# Mutating a nanobody against HapK

The target is the REDY-like protein HapK from Pseudomonadota.

Target sequence: MTTVIVLFNLKPGVSVADYERFARETDLPIVNKLPSVNHFEVLRSTGLLGGGNAPFQYIEILRLKSLEALGNDVSSDTMKRVAAEFRKLADNPQFILTESVGAQQ

Starting nanobody, numbered sequentially along the chain: QVQLQESGGGLVQPGGSLRLSCAASGSNLSSNLMGWYRQAPGKQREPVAISIGPRYVFYAEPVKGRFTISRDNAQNKVYLQMNSLKPEDTAVYYCWLLRQQSFESSWGQGTQVTVSS

In silico complex, binder last:
Amino acid sequence: MTTVIVLFNLKPGVSVADYERFARETDLPIVNKLPSVNHFEVLRSTGLLGGGNAPFQYIEILRLKSLEALGNDVSSDTMKRVAAEFRKLADNPQFILTESVGAQQ
Amino acid sequence: QVQLQESGGGLVQPGGSLRLSCAASGSNLSSNLMGWYRQAPGKQREPVAISIGPRYVFYAEPVKGRFTISRDNAQNKVYLQMNSLKPEDTAVYYCWLLRQQSFESSWGQGTQVTVSS
Repeated sequence: MTTVIVLFNLKPGVSVADYERFARETDLPIVNKLPSVNHFEVLRSTGLLGGGNAPFQYIEILRLKSLEALGNDVSSDTMKRVAAEFRKLADNPQFILTESVGAQQ
Repeated sequence: QVQLQESGGGLVQPGGSLRLSCAASGSNLSSNLMGWYRQAPGKQREPVAISIGPRYVFYAEPVKGRFTISRDNAQNKVYLQMNSLKPEDTAVYYCWLLRQQSFESSWGQGTQVTVSS
């Protein structure tokens, strides 16, 4: 099972309220309904365990049922608009492909 | 802006081989997901082979053992070697790329592969 981890900060001038409204009202509902997606969540960092600022304000976790179906899912007009809005808000996001080290098959 | 150009399609007899090529411009292939999809008449576009870094590849079940995806990062190209072709492989084959930074896909215009006697 492929999990995509997305790490980012908001672009300068983008408010937390505006981004989190987009996340709650657009990104989360639409992405969670995609056929290739098992689960999608957006996490706001609250700091390092020992204190101080986390290196990224937001972490997204995208658990895919099927990486191979993702191409069709992200090509829809709806997903193109969602991705475009995300790009206006997120500063140089890092998309990291991962797979479980355990016996998940 | 990423542009993808497929080539190598054509008419071939059953049991034959073709090598599809996809040239990319506007992005470096080495940091992106890329692959091949196909669409037969009246059917939905389906994944065929997806290259996920140097050692991870997805192949659709009908093509396992017959098709091989490969990359040439120096020439910015991805290939699909198609062996032992069958009539059911007849489709338009599309090159696909997913950009890491934006999570946006790009598609080529497609190249027709026809397997017929």

All structures and binding effects here are computed, and would need confirming by experiment.

## Q101N and S105Y

In the binder's CDR3 loop, Gln101 and Ser105 hydrogen-bond to the target's Asn92 and Ser75, respectively. Do Q101N and S105Y leave binding unchanged?

Prediction: No, computed binding drops sharply. No reliable bound pose emerges. Tyrosine may be too bulky beside the target helix, though either mutation could be responsible.

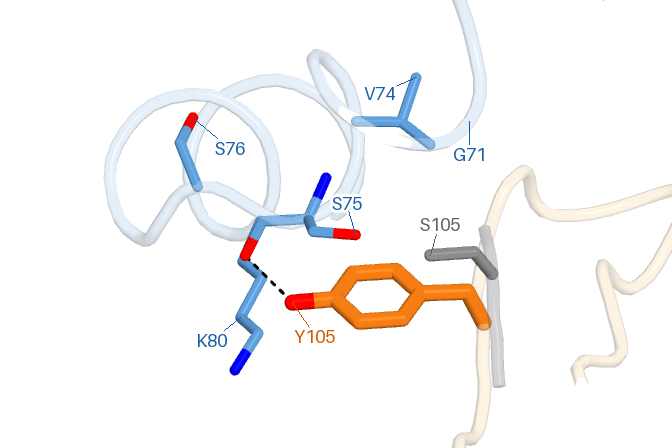
S105Y near target Val74 and Ser75, with the old side chain gray, the new one orange and target residues blue. These views use one predicted model apiece and draw its polar contacts as dashes; some don't hold up in repeat predictions, and the text doesn't count them.

## F103E and E104D

Binder Phe103 nestles among the target's Leu62, Leu70, Val74 and Phe95, while Glu104 forms a salt bridge with target Arg87. Do F103E and E104D strengthen the binder's hold?

Prediction: No, modelled binding is far weaker, and the pose is uncertain. Burying a charge in a hydrophobic patch is probably costly, and the shorter aspartate may reach Arg87 less easily.

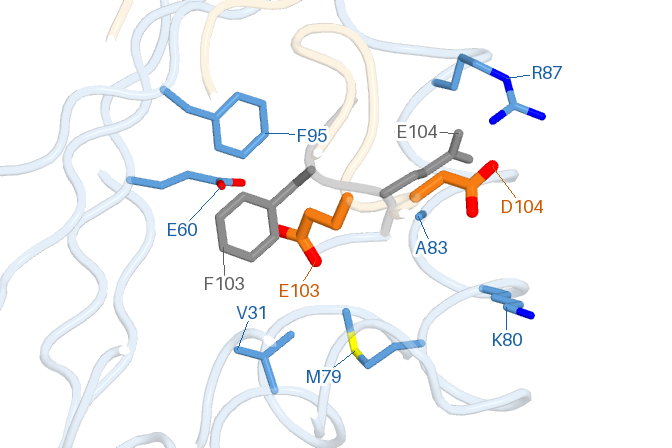
F103E and E104D, with target Lys80, Arg87 and Phe95.

## Q101S and S102T

Binder Gln101 hydrogen-bonds to target Asn92, and its neighbour Ser102 rests against target Arg87. Does pairing Q101S with S102T help or harm binding?

Prediction: Neither, really, so the starting design stays. Ser101 only brushes target Pro93 and Phe95, and Thr102 brushes Arg87 and Phe95. The bond to Asn92 appears dispensable.

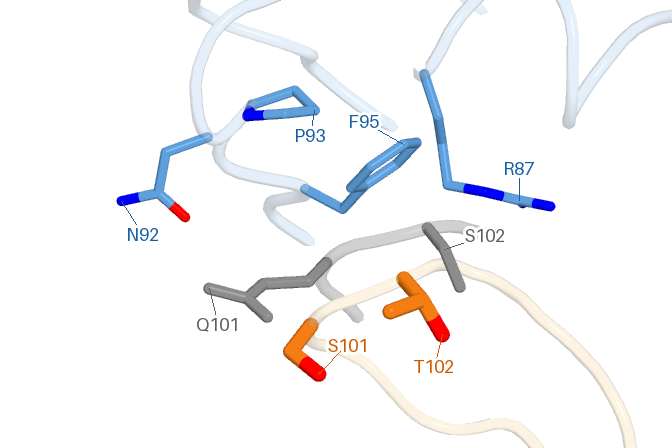
Q101S and S102T beside target Arg87, Asn92, Pro93 and Phe95.

## L98F and S105Q

In CDR3, Leu98 grazes target Leu70 and Val74, and Ser105 bonds to target Ser75. Is binding lower or higher after L98F and S105Q?

Prediction: Lower, and the binder cannot be placed with confidence. Both side chains grow, so crowding against the target helix is a plausible cause.

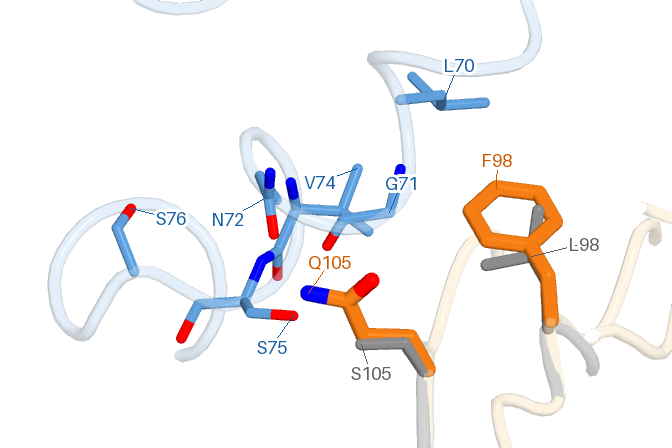
S105Q and L98F laid onto the earlier pose, near target Leu70, Val74 and Ser75.

## F58Y and Q101S

Phe58, in the binder's CDR2, lies against target Glu68, while Gln101 bonds to target Asn92. Is the F58Y and Q101S variant predicted to be the better binder?

Prediction: No, it is comparable and is not kept. Tyr58 preserves the contact with Glu68, and Ser101 skims target Pro93 and Phe95. The ring's added hydroxyl seems to matter little.

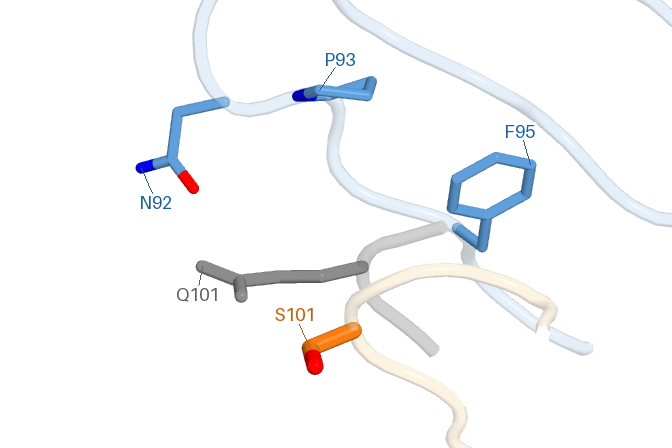
Q101S with target Asn92, Pro93 and Phe95.

## W96Q and F103G

Binder Trp96 covers target Gly71, and Phe103 fills the target's hydrophobic patch. Which binds more strongly, the W96Q and F103G variant or the best design so far?

Prediction: The best design so far, by a wide computed margin. The variant has no dependable pose. Removing both aromatic side chains probably strips away much of the buried surface.

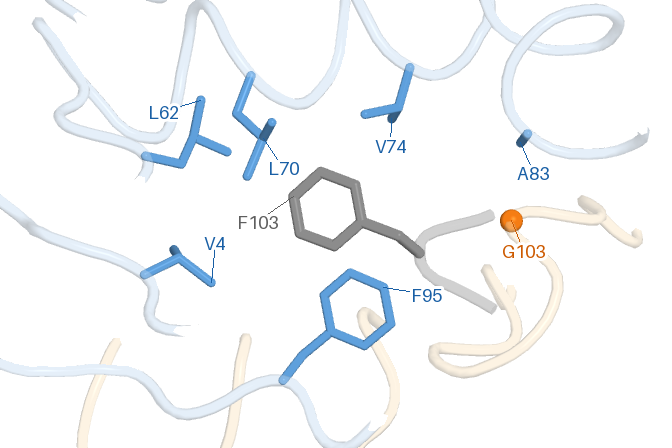
F103G amid target Leu62, Leu70, Val74 and Phe95.

## Y56N and F58W

In CDR2, Tyr56 just reaches target Glu99, and Phe58 leans on target Glu68. Do Y56N and F58W leave binding unchanged?

Prediction: Yes, expected binding is about the same, and neither is kept. Asn56 makes no lasting contact, while Trp58 still meets Glu68. Position 58 seems to accept different aromatic rings.

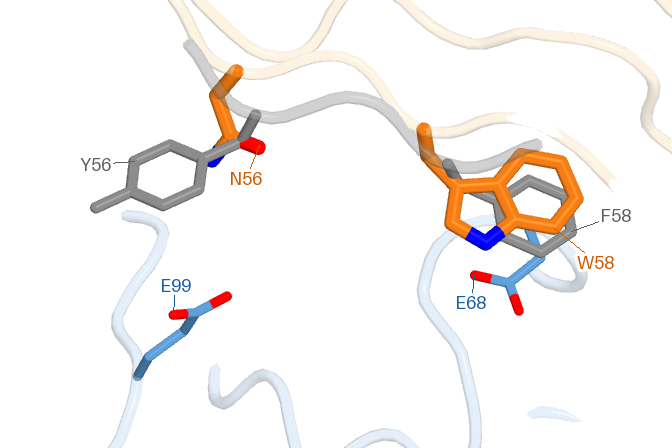
F58W and Y56N with target Glu68 and Glu99.

## L29V and Q101T

Leu29, in the binder's CDR1, has no regular target partner, whereas Gln101 bonds to target Asn92. Do L29V and Q101T tighten the binder's grip?

Prediction: No, modelled binding stays roughly level, and the starting design remains. Val29 stays off the target, and Thr101 lightly touches target Pro93 and Phe95. Again, losing the Asn92 bond appears to cost little.

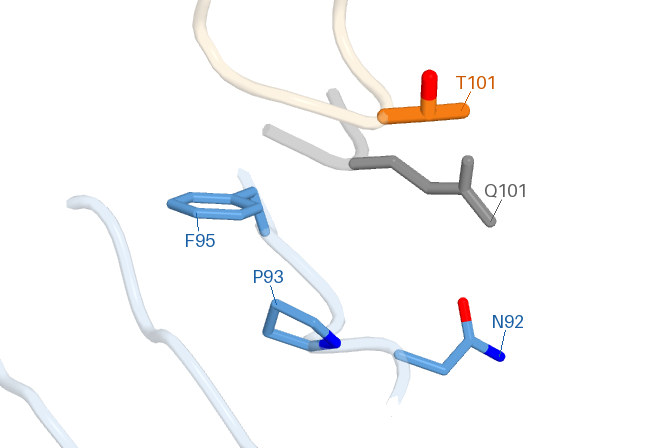
Q101T near target Asn92, Pro93 and Phe95.

## L33P, I50L, I52V and S105H

Binder Leu33 contacts target Leu67 and Leu97. Binder Ile50, Ile52 and Ser105 meet target Glu68, Leu67 and Ser75, respectively. Do L33P, I50L, I52V and S105H help or harm?

Prediction: They greatly harm computed binding, leaving no trustworthy pose. Proline may distort the backbone and histidine may crowd the target helix, but the effects cannot be separated.

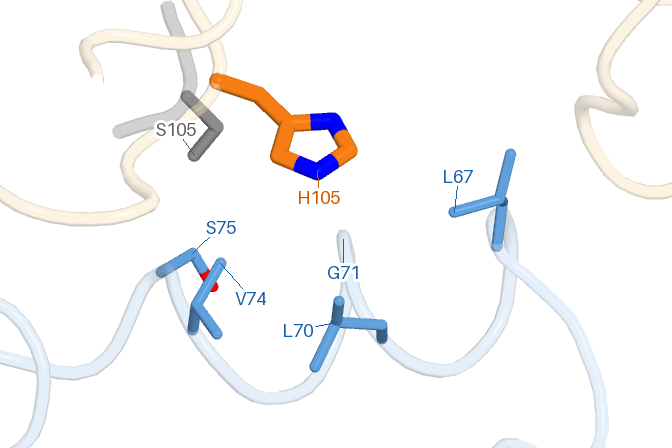
S105H beside target Gly71, Val74 and Ser75.

## L33A and S105G

Binder Leu33 sits against target Leu67 and Leu97, and Ser105 bonds to target Ser75. Is binding lower or higher after L33A and S105G?

Prediction: Higher, and this becomes the best design so far. Ala33 loses steady contact, and Gly105 skims target Val74, Ser75 and Lys80. Binder Trp96 now bonds to Ser75, while Ile52 reaches target Leu97 and Phe103 reaches target Val4, although binder Arg45 and Trp107 each lose a hydrogen bond. Smaller side chains may let their neighbours settle more snugly.

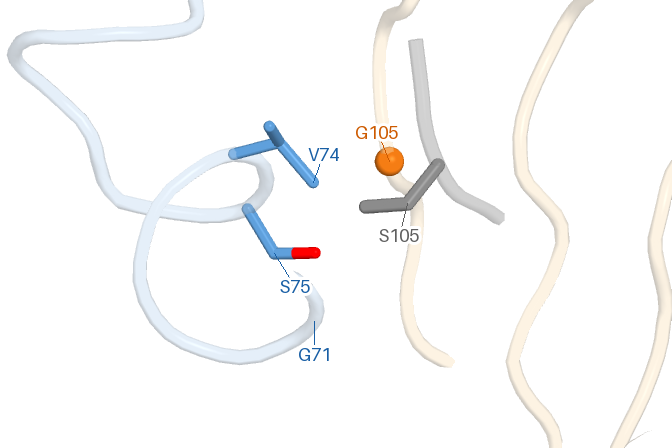
S105G with target Gly71, Val74 and Ser75.

## F58R, L98I, F103L and E104Q

Binder Phe58 meets target Glu68, and Leu98 grazes target Leu67 and Val74. Phe103 occupies the hydrophobic patch, and Glu104 pairs with target Arg87. Do F58R, L98I, F103L and E104Q make a better predicted binder?

Prediction: No, a worse one, with an uncertain pose. Leucine may underfill the patch, and neutral glutamine cannot form the salt bridge, though the other mutations may contribute.

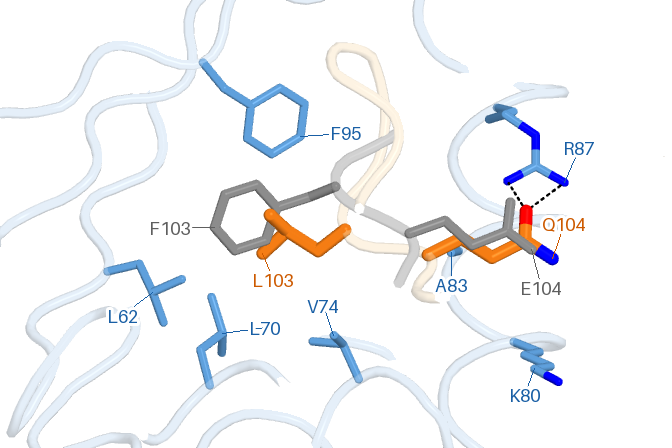
F103L and E104Q near target Leu70, Val74, Arg87 and Phe95.

## W96L, S102W, F103V and G105F

Binder Trp96 engages target Gly71 and Ser75, and Phe103 sits in the hydrophobic patch. Ser102 and Gly105 make light contact around target Arg87 and Ser75, respectively. Which binds more strongly, the best design so far or its W96L, S102W, F103V and G105F variant?

Prediction: The best design so far is expected to be much stronger. The variant finds no convincing pose, perhaps because it removes rings where they fit and adds them where space is short.

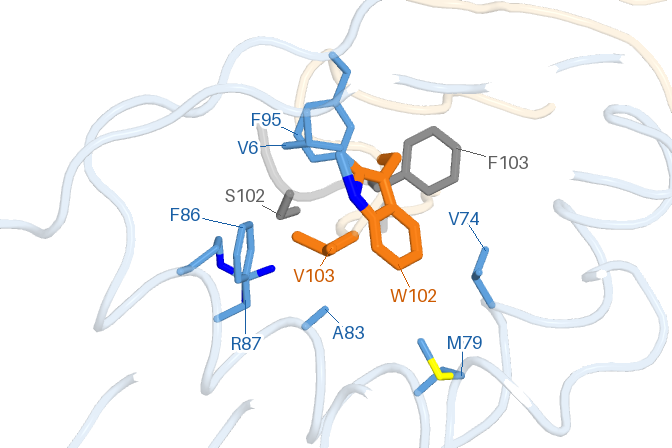
F103V and S102W among target Val74, Ala83, Arg87 and Phe95.

## N32D and S102T

Binder Asn32 has no steady target partner, and Ser102 brushes target Ala83, Arg87 and Phe95. Do N32D and S102T leave binding unchanged?

Prediction: No, computed binding rises, and both are carried forward. Thr102 presses against Arg87, binder Leu98 settles onto target Val74, and binder Arg99 no longer sits close to the like-charged Arg87. Asp32 makes no steady contact, but its negative charge may help indirectly. S102T brings no gain in its earlier pairing with Q101S, so threonine cannot take sole credit.

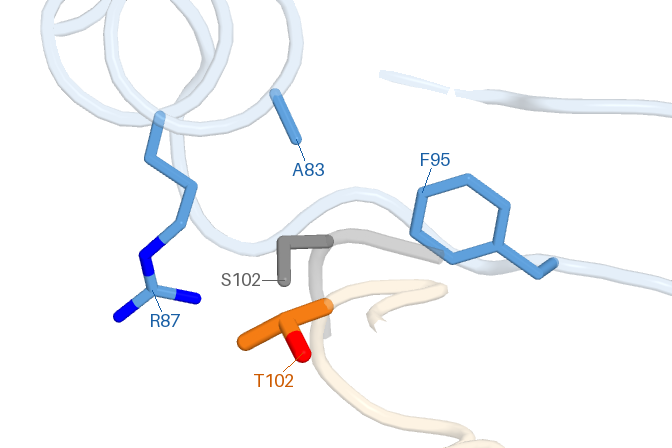
S102T beside target Ala83, Arg87 and Phe95.

## L98A and F103Y

Binder Leu98 now rests on target Val74, while Phe103 contacts target Val4, Leu62, Leu70, Val74 and Phe95. Do L98A and F103Y strengthen the binder's hold?

Prediction: No, modelled binding weakens greatly, and no pose is reliable. Tyrosine's hydroxyl may lack a partner in these nonpolar surroundings, and alanine may leave a gap.

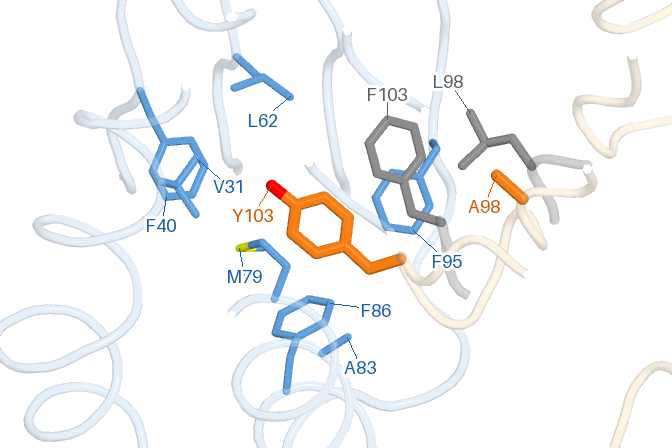
F103Y and L98A with target Leu62, Phe86 and Phe95.

## I52G, G53N, F58Y and Q101T

In CDR2, Ile52 contacts target Leu67 and Leu97, Gly53 has no regular partner, and Phe58 meets target Glu68. Binder Gln101 now only skims target Pro93 and Phe95. Do I52G, G53N, F58Y and Q101T help or harm?

Prediction: They help computed binding, and all are kept. Gly52 loses contact, Asn53 grazes Leu97, and Tyr58 and Thr101 behave like their predecessors. The unmutated binder Tyr56 now lies against Leu67 and Leu97 and hydrogen-bonds to Leu67's backbone. The changes at 52 and 53 may give its ring room to move in.

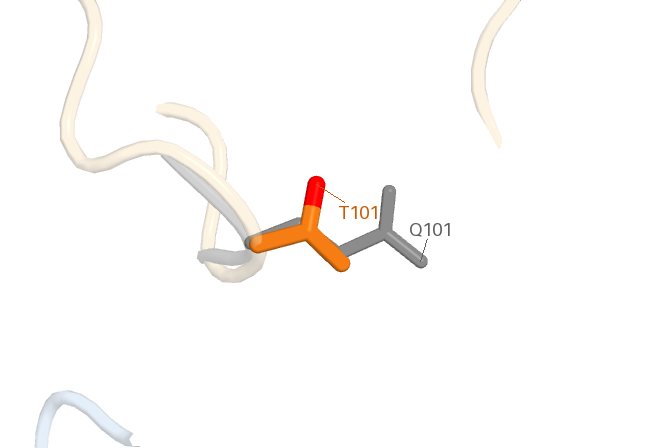
Q101T, with no target residue near enough to draw.

## Y58R and Q100I

Binder Tyr58 leans on target Glu68, while Gln100 rests on target Phe95 and bonds to its backbone. Is binding lower or higher after Y58R and Q100I?

Prediction: Much lower. Arg58 forms a salt bridge with target Glu99, and Ile100 contacts target Val4, Leu70 and Phe95. However, the pose shifts, breaking bonds from binder Arg45 and Tyr56 to target Asn72 and Leu67. Isoleucine's side chain also cannot hydrogen-bond, and these losses probably outweigh the gains.

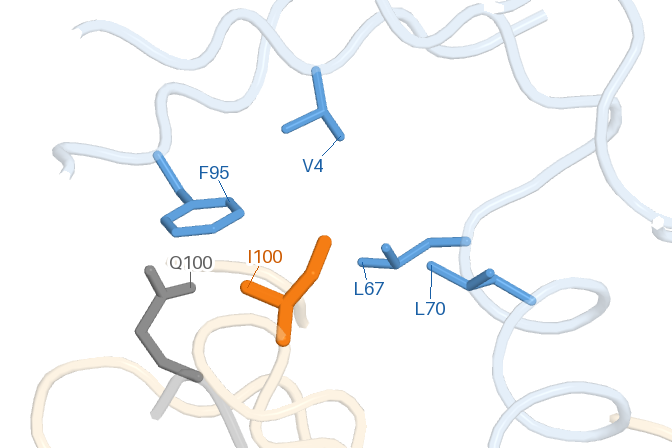
Q100I near target Val4, Leu70 and Phe95, with the old binder laid onto the new pose.

## Y56L and F103Y

Binder Tyr56 covers target Leu67 and Leu97, hydrogen-bonding to Leu67's backbone and to Glu68. Binder Phe103 fills the hydrophobic patch. Is the Y56L and F103Y variant predicted to bind better?

Prediction: No, far worse, with no dependable pose. Leucine lacks the hydroxyl that position 56 uses, while position 103 gains one that is probably hard to bury.

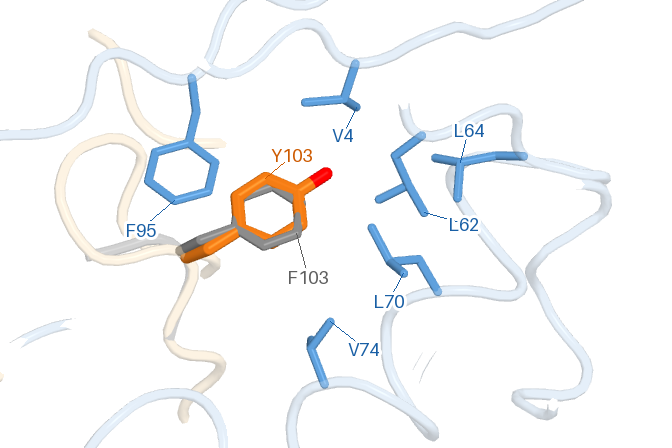
F103Y amid target Val4, Leu62, Leu70, Val74 and Phe95.

## L29V and M34V

Neither Leu29 nor Met34, both in CDR1, consistently touches the target. Which binds more strongly, the L29V and M34V variant or the best design so far?

Prediction: The variant appears stronger in the model and is carried forward. Neither valine makes steady contact, so the interface does not explain the gain.

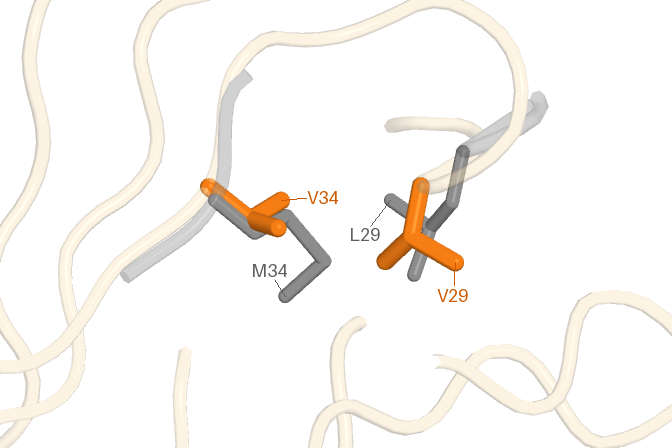
L29V and M34V, with no target residue close enough to show.

## Y56I and G105T

Binder Tyr56 engages target Leu67, Glu68 and Leu97, while Gly105 skims target Val74, Ser75 and Lys80. Do Y56I and G105T leave binding unchanged?

Prediction: No, expected binding falls steeply. Ile56 makes no lasting contact. Thr105 meets Val74, but binder Leu98 and Phe103 lose their hold on it, and Trp96 loses its bond to Ser75. Threonine may act as a wedge, compounding the loss of tyrosine.

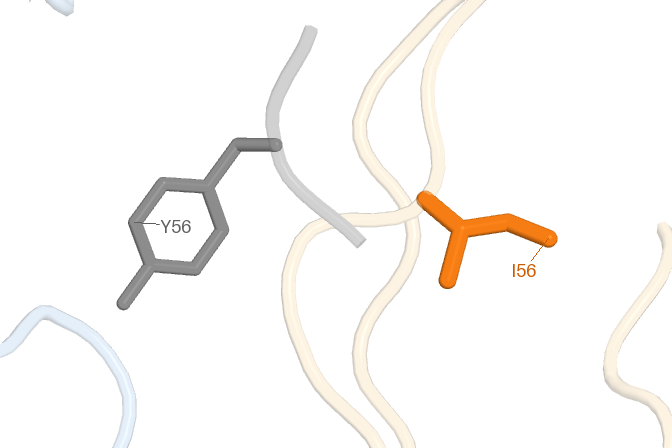
Y56I, with the old binder laid onto the new pose and no target residue near enough to draw.

## What HapK wants from a binder

The best design overall carries L29V, N32D, L33A, M34V, I52G, G53N, F58Y, Q101T, S102T and S105G. It is predicted to bind far better than the start, with a confidently modelled interface.

Final sequence: QVQLQESGGGLVQPGGSLRLSCAASGSNVSSDAVGWYRQAPGKQREPVAISGNPRYVYYAEPVKGRFTISRDNAQNKVYLQMNSLKPEDTAVYYCWLLRQTTFEGSWGQGTQVTVSS

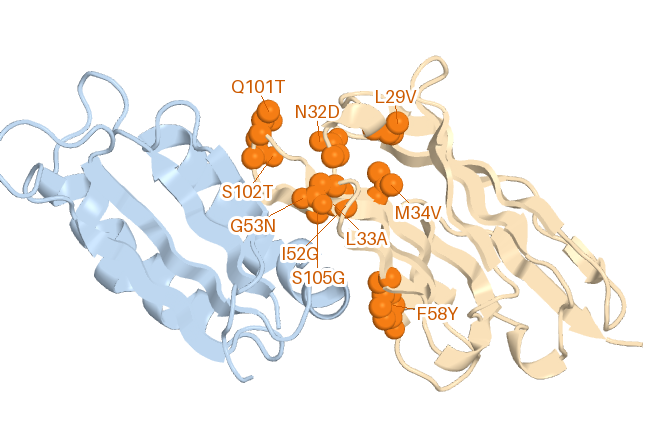
The final complex, with the target pale blue, the binder pale orange and mutated side chains as orange spheres.

The predictions favor phenylalanine at binder position 103, against the target's Val4, Leu62, Leu70, Val74 and Phe95. Every variant replacing it fares worse, although none changes it alone. Around it, they favor Leu98 on target Val74, Gln100 bonding to the backbone of target Phe95, and Thr102 and acidic Glu104 at target Arg87.

Along the target helix, Gly71 leaves room for the binder's aromatic Tyr37, Trp96 and Trp107, while position 105 seems best kept tiny. In CDR2, the predictions favor Tyr56 once Gly52 and Asn53 are present, its ring on target Leu67 and Leu97 and its hydroxyl making hydrogen bonds. An aromatic residue at 58 suits target Glu68, and binder Arg55 pairs with target Glu99. Position 101 tolerates serine or threonine.

Bearing in mind that these mutations come in combinations, the predictions argue against polar or smaller residues at 103, anything larger than serine at 105, arginine at 58, and aliphatic replacements for the hydrogen-bonding Tyr56 and Gln100.